The starting design is an 89-residue minibinder that rests its second, third and fourth helices on a largely helical surface of its target, a gluconate 2-dehydrogenase subunit 3-like protein from Actinomycetota.

Target sequence: MTTSDPNVTLTDHERDICGARADVLIPNAAGMPAATQMDVHTVWIERALGARPDLAGRFRASLAEAVDEPPAEAIETLHKNSPELFDAFSLLVAGAYLMNPEVRALIGYPGQENRPVANDEVDTYIHLLEPVVERGPVYRPTV

Starting design: SEEEEDEEKLEKQAVKNAKPNAKFLKEFLKDLFGDEEPSEEDLEEGAKIVAKGVMHFLKADSKLIRKTGRAIAKGFGIEIPEKYLKDDD

Predicted structure:
Amino acid sequence: MTTSDPNVTLTDHERDICGARADVLIPNAAGMPAATQMDVHTVWIERALGARPDLAGRFRASLAEAVDEPPAEAIETLHKNSPELFDAFSLLVAGAYLMNPEVRALIGYPGQENRPVANDEVDTYIHLLEPVVERGPVYRPTV
Amino acid sequence: SEEEEDEEKLEKQAVKNAKPNAKFLKEFLKDLFGDEEPSEEDLEEGAKIVAKGVMHFLKADSKLIRKTGRAIAKGFGIEIPEKYLKDDD
């Protein structure tokens, strides 16, 4: 417990339930890692909750429902009996999953390239563009 | 292919809706933009990533995974082609 942040922080029990249910929605299949393999329930879910604090109450309520059922059955029970809780849980879990840069790389790499912002110094590189002609001479230091 | 055309339609809708969802997209894609306010183009690129994710979930063999894709689409204001809605009832 390195922080005493009063914002939405899941207990260990809530994280375990979240993880087990998240893996039902996002299993290790079809070339994609499971939600827990991508640290959804440990790292990213609280970031997603911070982005949607209006859903935190529903998210936690979803974890408290159907606790005596196996995870797959609990998810079906939420979907059937408490669709607003299912929607909040699903959106936050999937959002947390997509927040992970490794997940985004897996989704975005099928042949489609974004602009090559290859370095963090885009502003510096823009200034270097002005001496592009000058860079040509720099490329030949053996002279 | 029909799936590539569907993905393009989702991408266009996510781009259209990037501004109304700017707060969520900003937090969702914070590691791409840092804490600085992202440009409209940065938000549009983030929205395209969301559309790709939605299509990936909608194409899954698992009914539950497809329902997750529909929940994501609903949260981002993306209309899903009718063919992806019928078989999950």
């Amino acid at each position: 417990m390195t922080t005493s942040d009063p914002n939405v922080t899941l207990t260990d029990h809530e994280r375990d339930i979240c993880g087990a249910r998240a893996d039902v929605l996002i299993p290790n299949a079809a070339g994609m890692p499971a939600a827990t393999q991508m640290d959804v329930h440990t790292v990213w879910i609280e970031r997603a909750l911070g982005a949607r604090p209006d859903l935190a109450g529903r998210f936690r309520a979803s974890l408290a429902e159907a606790v005596d059922e196996p995870p797959a059955e609990a998810i079906e029970t939420l979907h059937k009996n408490s669709p607003e809780l299912f929607d909040a849980f699903s959106l936050l879990v999937a959002g947390a999953y997509l927040m992970n840069p490794e997940v985004r790389a897996l989704i975005g790499y099928p042949g489609q390239e974004n602009r090559p912002v290859a370095n963090d110094e885009v502003d510096t590189y823009i200034h270097l563009l002005e001496p592009v002609v000058e860079r040509g001479p720099v490329y030949r230091p053996t002279v | 292919s029909e799936e590539e055309e569907d993905e393009e339609k989702l991408e266009k809708q996510a781009v259209k809706n990037a501004k109304p969802n700017a707060k969520f997209l900003k937090e969702f894609l914070k590691d791409l933009f840092g804490d600085e306010e992202p440009s409209e183009e940065d938000l549009e690129e983030g929205a395209k990533i969301v559309a790709k994710g939605v299509m990936h979930f909608l194409k899954a063999d698992s009914k539950l995974i497809r329902k997750t894709g529909r929940a994501i689409a609903k949260g981002f204001g993306i209309e899903i082609p009718e063919k992806y809605l019928k078989d999950d009832d």

Helix 2 lays Phe24 and Phe28 on a patch that includes target Ala51, Leu91, Leu98 and Met99. Helix 3 sets Phe57 against target Tyr97, and helix 4 brings Ile65 and Ile72 to target Pro27 and Ala94. All structures and outcomes here are computed, and none has been confirmed by experiment. Each variant is made from the best design so far and compared with it, and its replacements are kept only where stated.

The first variant combines K30R and D31L in helix 2, where Lys30 grazes target Arg47 and Asp31 forms a salt bridge with target Arg104. Relative to the start, the pair makes the predicted interaction much weaker. No reliable pose emerges. Loss of the salt bridge is a plausible cause, but the two effects cannot be separated.

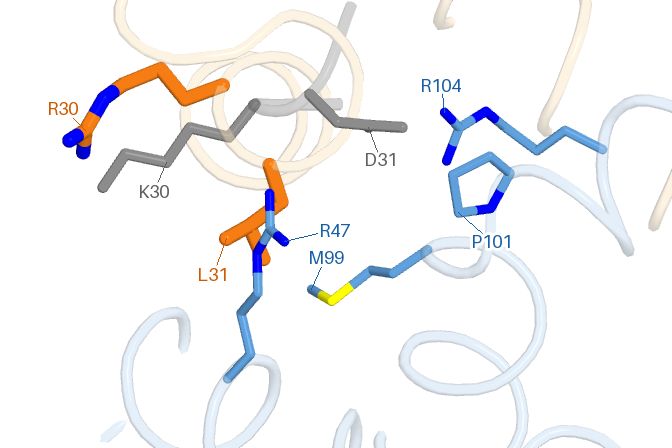
K30R and D31L are laid onto the earlier pose, with old side chains gray, new ones orange, and target Arg47, Met99, Pro101 and Arg104 blue. In every panel, a dashed line is a polar contact in that particular model; the text follows the consensus of the predictions, so the two can differ.

K30Q alone removes the charge from the lysine beside target Arg47. From what the model says, it likely has no effect on binding. Glutamine makes equally slight contact, suggesting a peripheral position, although binder Glu27 gains a salt bridge to that arginine.

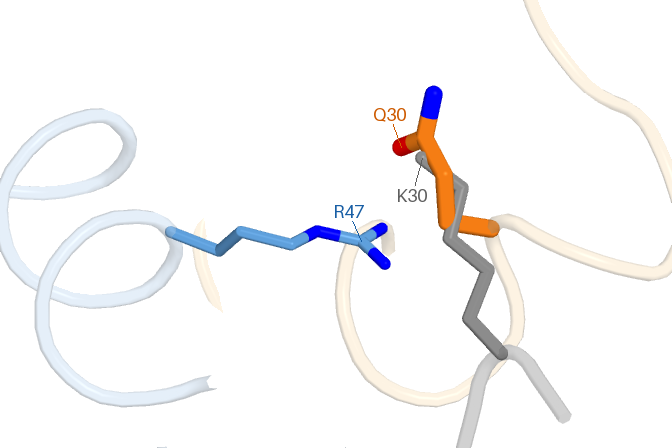
K30Q is shown beside target Arg47.

F57Q replaces the helix 3 ring that lies against target Tyr97. The change is predicted to be highly unfavorable for binding. The binder can no longer be placed with confidence, probably because a polar amide cannot supply the ring's broad nonpolar surface.

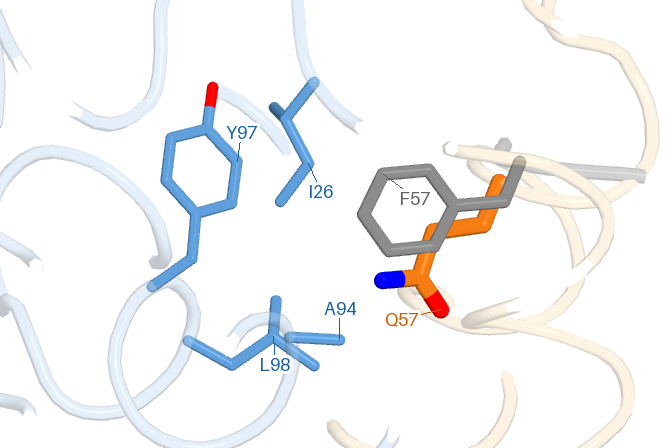
F57Q is laid onto the earlier pose among target Ile26, Ala94, Tyr97 and Leu98.

E27D shortens the helix 2 glutamate that leans on target Ala51. Relative to the best design so far, it makes the modelled interaction weaker. The pose is uncertain, but since the charge is preserved, reach or aspartate's lower helix propensity may be responsible.

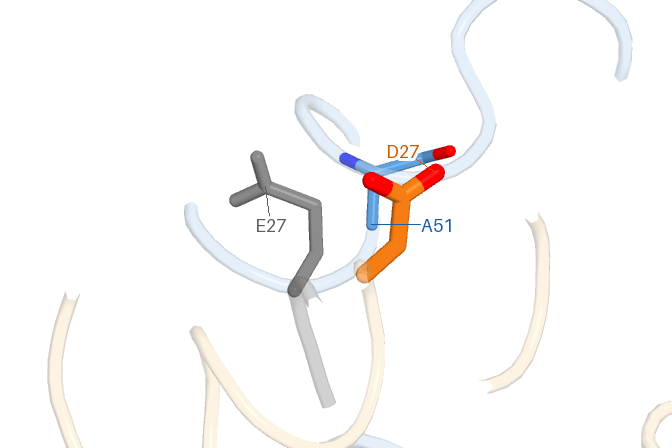
E27D is laid onto the earlier pose beside target Ala51.

G75W adds a large ring to helix 4, where glycine only brushes target Leu91. According to the model, binding likely stays about the same. Tryptophan lies against target Arg52 and Leu91, so there appears to be room here, though filling it brings no evident benefit.

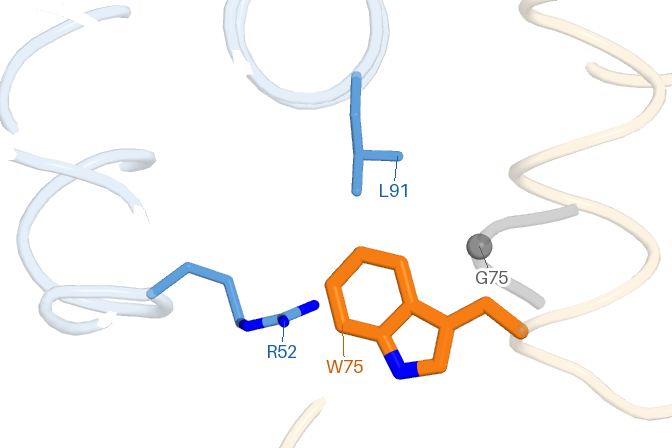
G75W is shown with target Arg52 and Leu91.

F28L and I72L come together. In helix 2, Phe28 covers target Gly95, Leu98 and Met99, while in helix 4, Ile72 meets target Ala94. The pair is predicted to be highly favorable for binding, and both replacements are carried forward. Binder Leu28 contacts target Leu98 and Arg104, with a backbone hydrogen bond to the arginine, while binder Leu72 stays on the alanine. Binder Phe24 leaves target Arg52 for Gly95 and Met99. The smaller residue at 28 may let helix 2 settle more closely, but neither replacement can be credited alone.

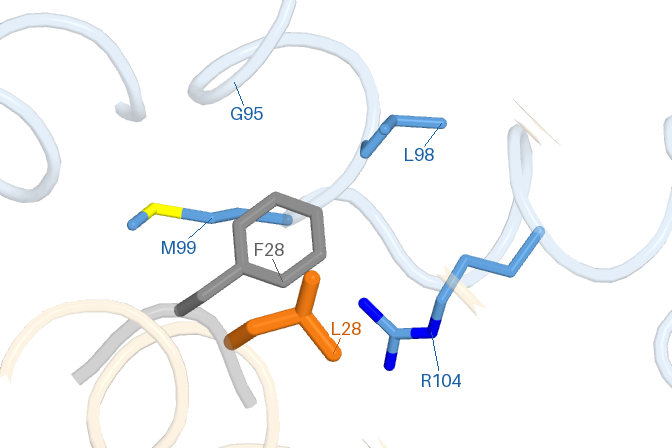
F28L is shown with target Gly95, Leu98, Met99 and Arg104.

G75D puts an acid where glycine now lightly touches target Arg52 and Leu91. Relative to the best design so far, it makes the predicted interaction weaker. Aspartate forms a salt bridge with the arginine and rests on the leucine, but binder Leu72 loses target Ala94, which may outweigh the gain.

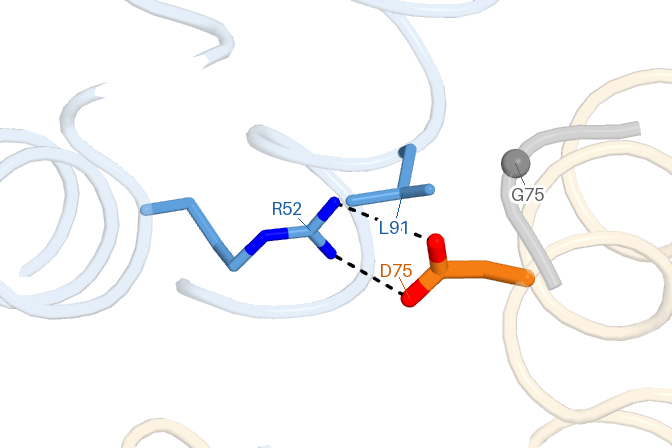
G75D is shown with target Arg52 and Leu91.

K23I and E27D alter helix 2 residues that rest on target Ala51 and Met99, respectively. From what the model says, the pair likely diminishes binding greatly. Binder Ile23 scarcely reaches the alanine, which binder Asp27 now contacts. Binder Phe24 slips back to target Arg52, and binder Leu28 loses target Arg104, suggesting that the helix has lost its improved seating.

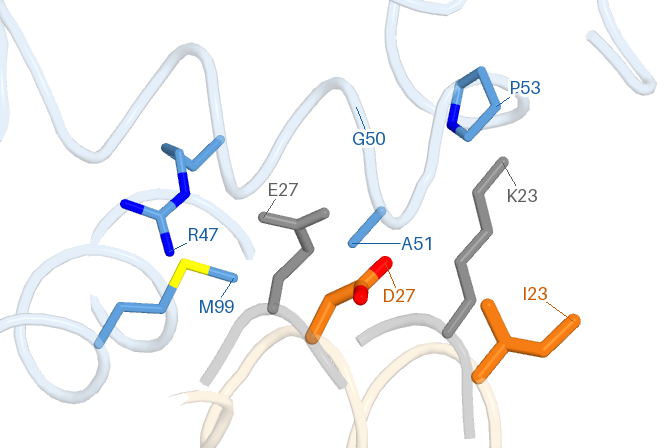
K23I and E27D are shown with target Arg47, Ala51 and Met99.

F24L trims the helix 2 ring that spans target Ala51, Gly95 and Met99. This is computed to be highly unfavorable for binding. Leucine meets target Arg52 instead, and binder Leu28 and Asp31 lose their packing against target Arg104 and Pro101. The ring appears to position its neighbors as well as fill its own site.

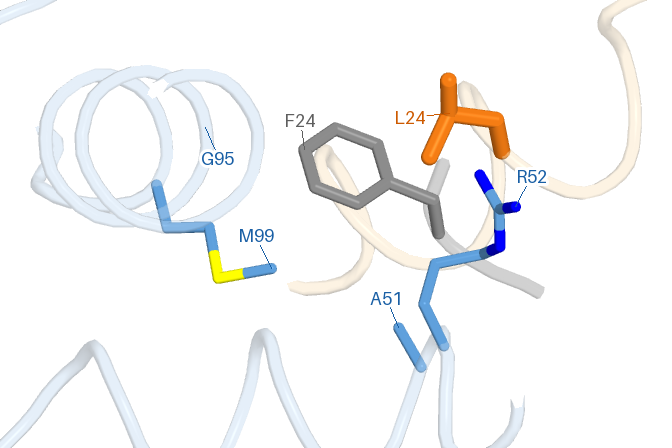
F24L is shown with target Ala51, Arg52, Gly95 and Met99.

D31K reverses the charge of the aspartate that touches target Pro101 and pairs with target Arg104. Against the best design so far, it makes the modelled interaction weaker. Lysine only skims target Pro101 and Ile126, and the missing salt bridge is the likely cost.

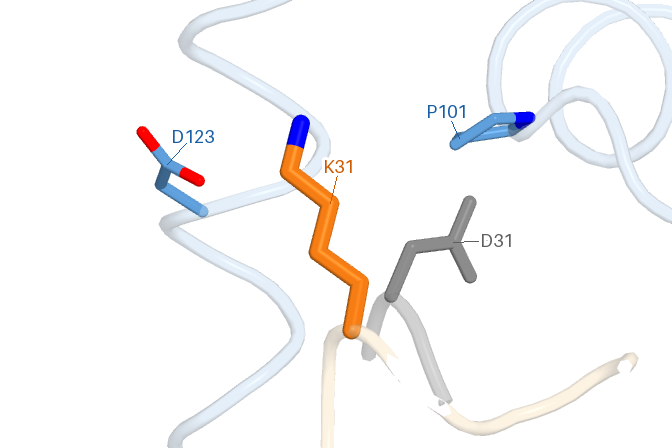
D31K is shown near target Pro101 and Asp123, with the old binder laid onto the new pose.

G75R introduces a positive charge at the glycine bordering target Arg52 and Leu91. The model indicates that it likely diminishes binding sharply. No dependable pose results. Since bulky tryptophan is tolerated here in the starting design, repulsion from the target's arginine seems a better explanation than size.

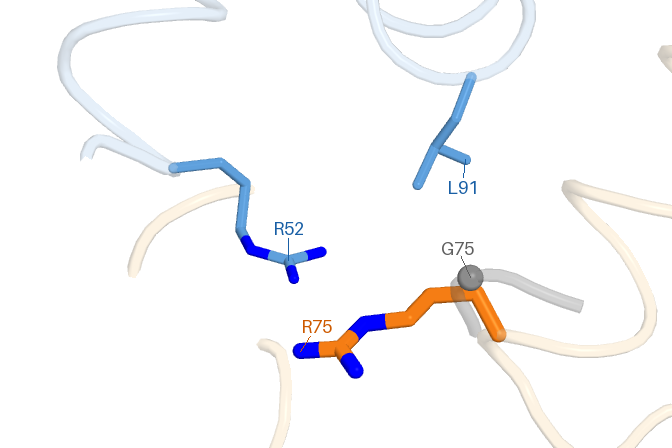
G75R is shown with target Arg52 and Leu91.

D31W exchanges the acid beside target Pro101 and Arg104 for a large aromatic group. It is predicted to be very unfavorable for binding. Tryptophan contacts target Trp44, Arg47 and Pro101, but this packing apparently cannot substitute for a charge pair.

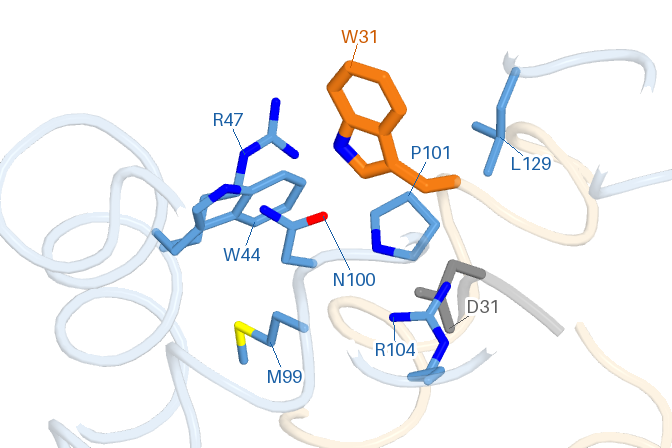
D31W is shown with target Trp44, Arg47, Pro101 and Arg104.

F24V removes the ring over target Ala51, Gly95 and Met99, and I49R accompanies it, replacing a helix 3 isoleucine against target Arg104 and Tyr109. Relative to the best design so far, they make the predicted interaction much weaker. The binder shifts, with its Val24 on target Ala51 and Arg52 and its Arg49 close to target Arg104. Lost packing and charge repulsion may both contribute.

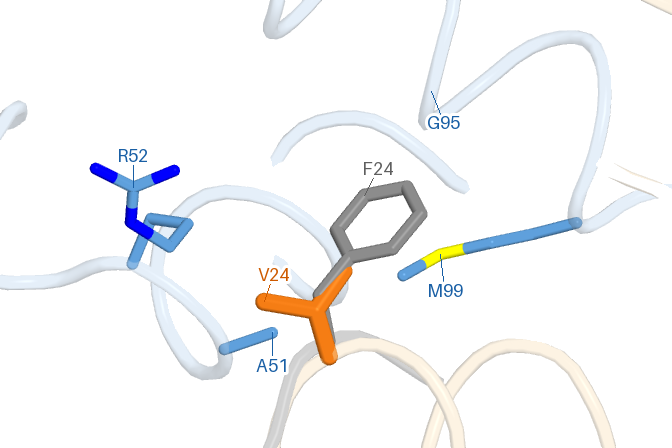
F24V is shown with target Ala51, Arg52, Gly95 and Met99.

I65T places a hydroxyl where the helix 4 isoleucine meets target Pro27. From what the model says, it likely enhances binding, and it is carried forward. Threonine forms a hydrogen bond to the backbone of target Leu25, which isoleucine's side chain cannot do. This may help seat the helix, as binder Leu64 and Thr68 gain contacts with target Glu76 and Ser90. Farther away, binder Asp31 leaves target Pro101 and gains a salt bridge to target Arg47.

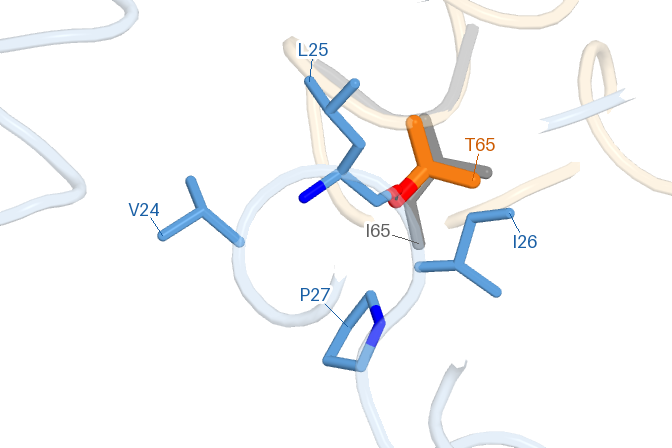
I65T is shown with target Val24, Leu25, Ile26 and Pro27.

F24V is next paired with T68Y, changing both the ring on target Ala51, Gly95 and Met99 and the helix 4 threonine on target Ser90. The combination is expected to be highly unfavorable for binding. It yields no trustworthy pose. Losing the ring could suffice, as F24L suggests, so the tyrosine's share is unknown.

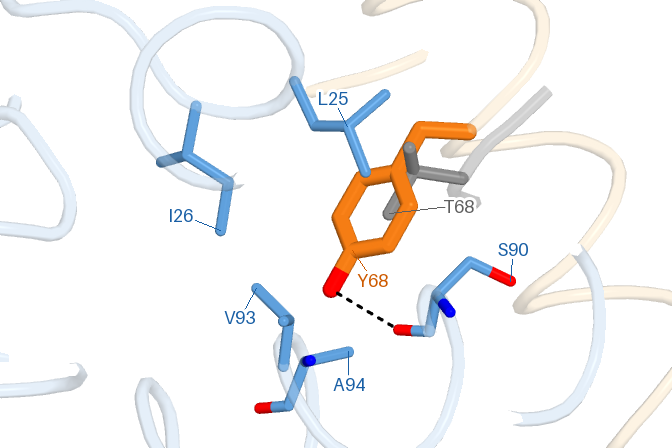
T68Y is shown with target Leu25, Ile26, Ser90, Val93 and Ala94.

L28M substitutes a more flexible chain for the leucine against target Leu98, Met99 and Arg104. Relative to the best design so far, it makes the computed interaction neither stronger nor weaker. Methionine preserves these contacts and the backbone hydrogen bond, so either aliphatic residue seems to fit.

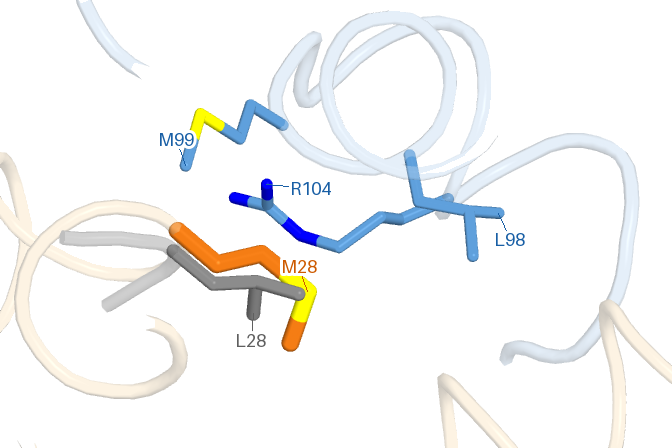
L28M is shown with target Leu98, Met99 and Arg104.

E45K reverses a helix 3 charge in marginal contact with target Gly111. According to the model, it likely has little effect on binding. Lysine just reaches target Tyr109, consistent with a position on the rim, although binder Asp31 loses its salt bridge to target Arg47.

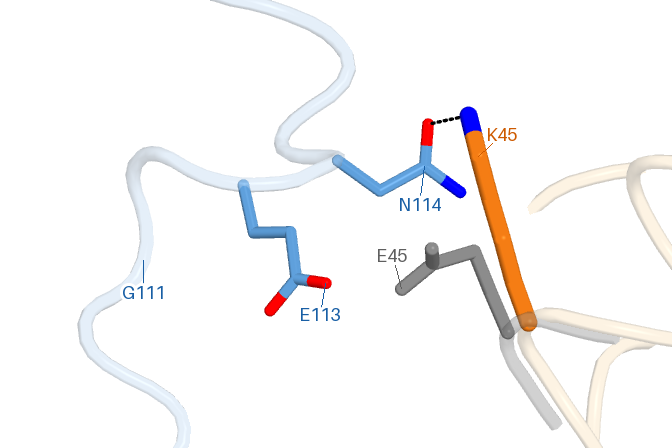
E45K is shown with target Gly111, Glu113 and Asn114.

G75D returns, now alongside binder Thr65, at the glycine that brushes target Arg52 and Leu91. Here it is predicted to be favorable for binding, and it is kept. Aspartate again pairs with the arginine and rests on the leucine. Binder Lys74 gives up its salt bridge to target Asp87, but this time binder Leu72 holds on to target Ala94. The threonine may steady helix 4 enough for the new charge pair to pay off.

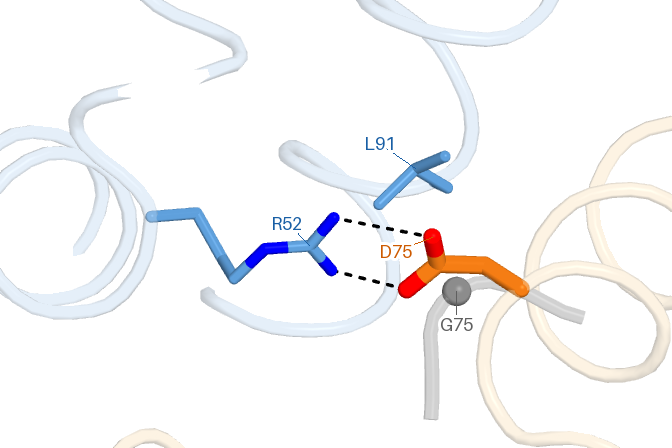
G75D is shown beside target Arg52 and Leu91.

L32R and T68W replace a helix 2 leucine that grazes target Arg104 and the threonine on target Ser90. Relative to the best design so far, they make the predicted interaction much weaker. Binder Arg32 hardly reaches target Tyr109, while tryptophan contacts target Leu25, Ile26, Ser90, Val93 and Ala94 and hydrogen-bonds to the serine's backbone. The pose shifts and binder Phe57 loses target Ile26 and Ala94, suggesting that the two rings compete for one site, though the arginine may also matter.

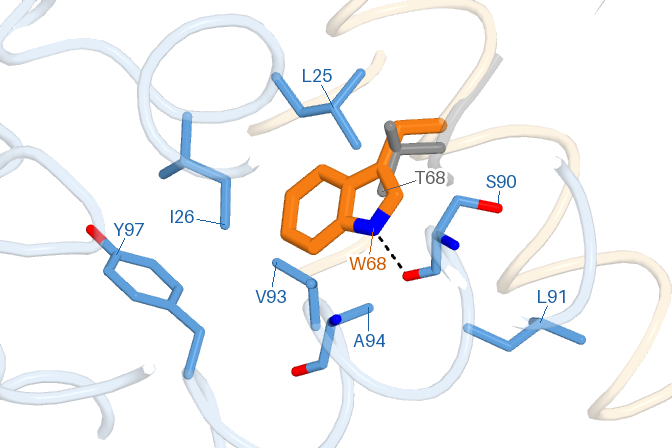
T68W is shown with target Leu25, Ile26, Ser90, Val93 and Ala94.

The best design overall carries F28L, I65T, I72L and G75D. Its interface is modelled with confidence, and its predicted binding is far better than that of the start.

Final design: SEEEEDEEKLEKQAVKNAKPNAKFLKELLKDLFGDEEPSEEDLEEGAKIVAKGVMHFLKADSKLTRKTGRALAKDFGIEIPEKYLKDDD

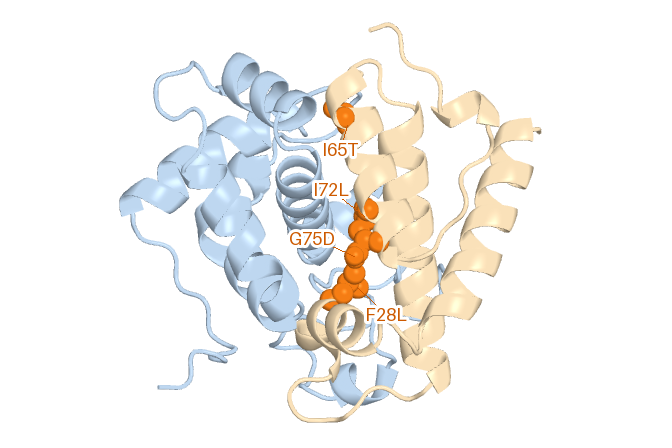
The final complex shows the target in pale blue and the binder in pale orange, with side chains that differ from the start as orange spheres.

Against this target, the predictions favor a nonpolar center with well-placed polar partners around it. Phenylalanine suits binder position 24, over target Gly95 and Met99, and position 57, against target Ile26, Ala94 and Tyr97. Leucine or methionine fits binder position 28, with leucine at 72. Around them, the favored binder residues are glutamate at 27, aspartate at 31 near target Arg47 and Arg104, and threonine at 65 for the backbone of target Leu25. Aspartate at binder position 75 complements target Arg52, but helps only in the design with that threonine.

The predictions disfavor removing either phenylalanine ring, giving up the acid at binder position 31, or placing positive charge at 75. Arginine at binder position 49 and large rings at 68 are also suspect, though they appear only in paired replacements. Added contact seems worthwhile only when the existing nonpolar anchors stay seated.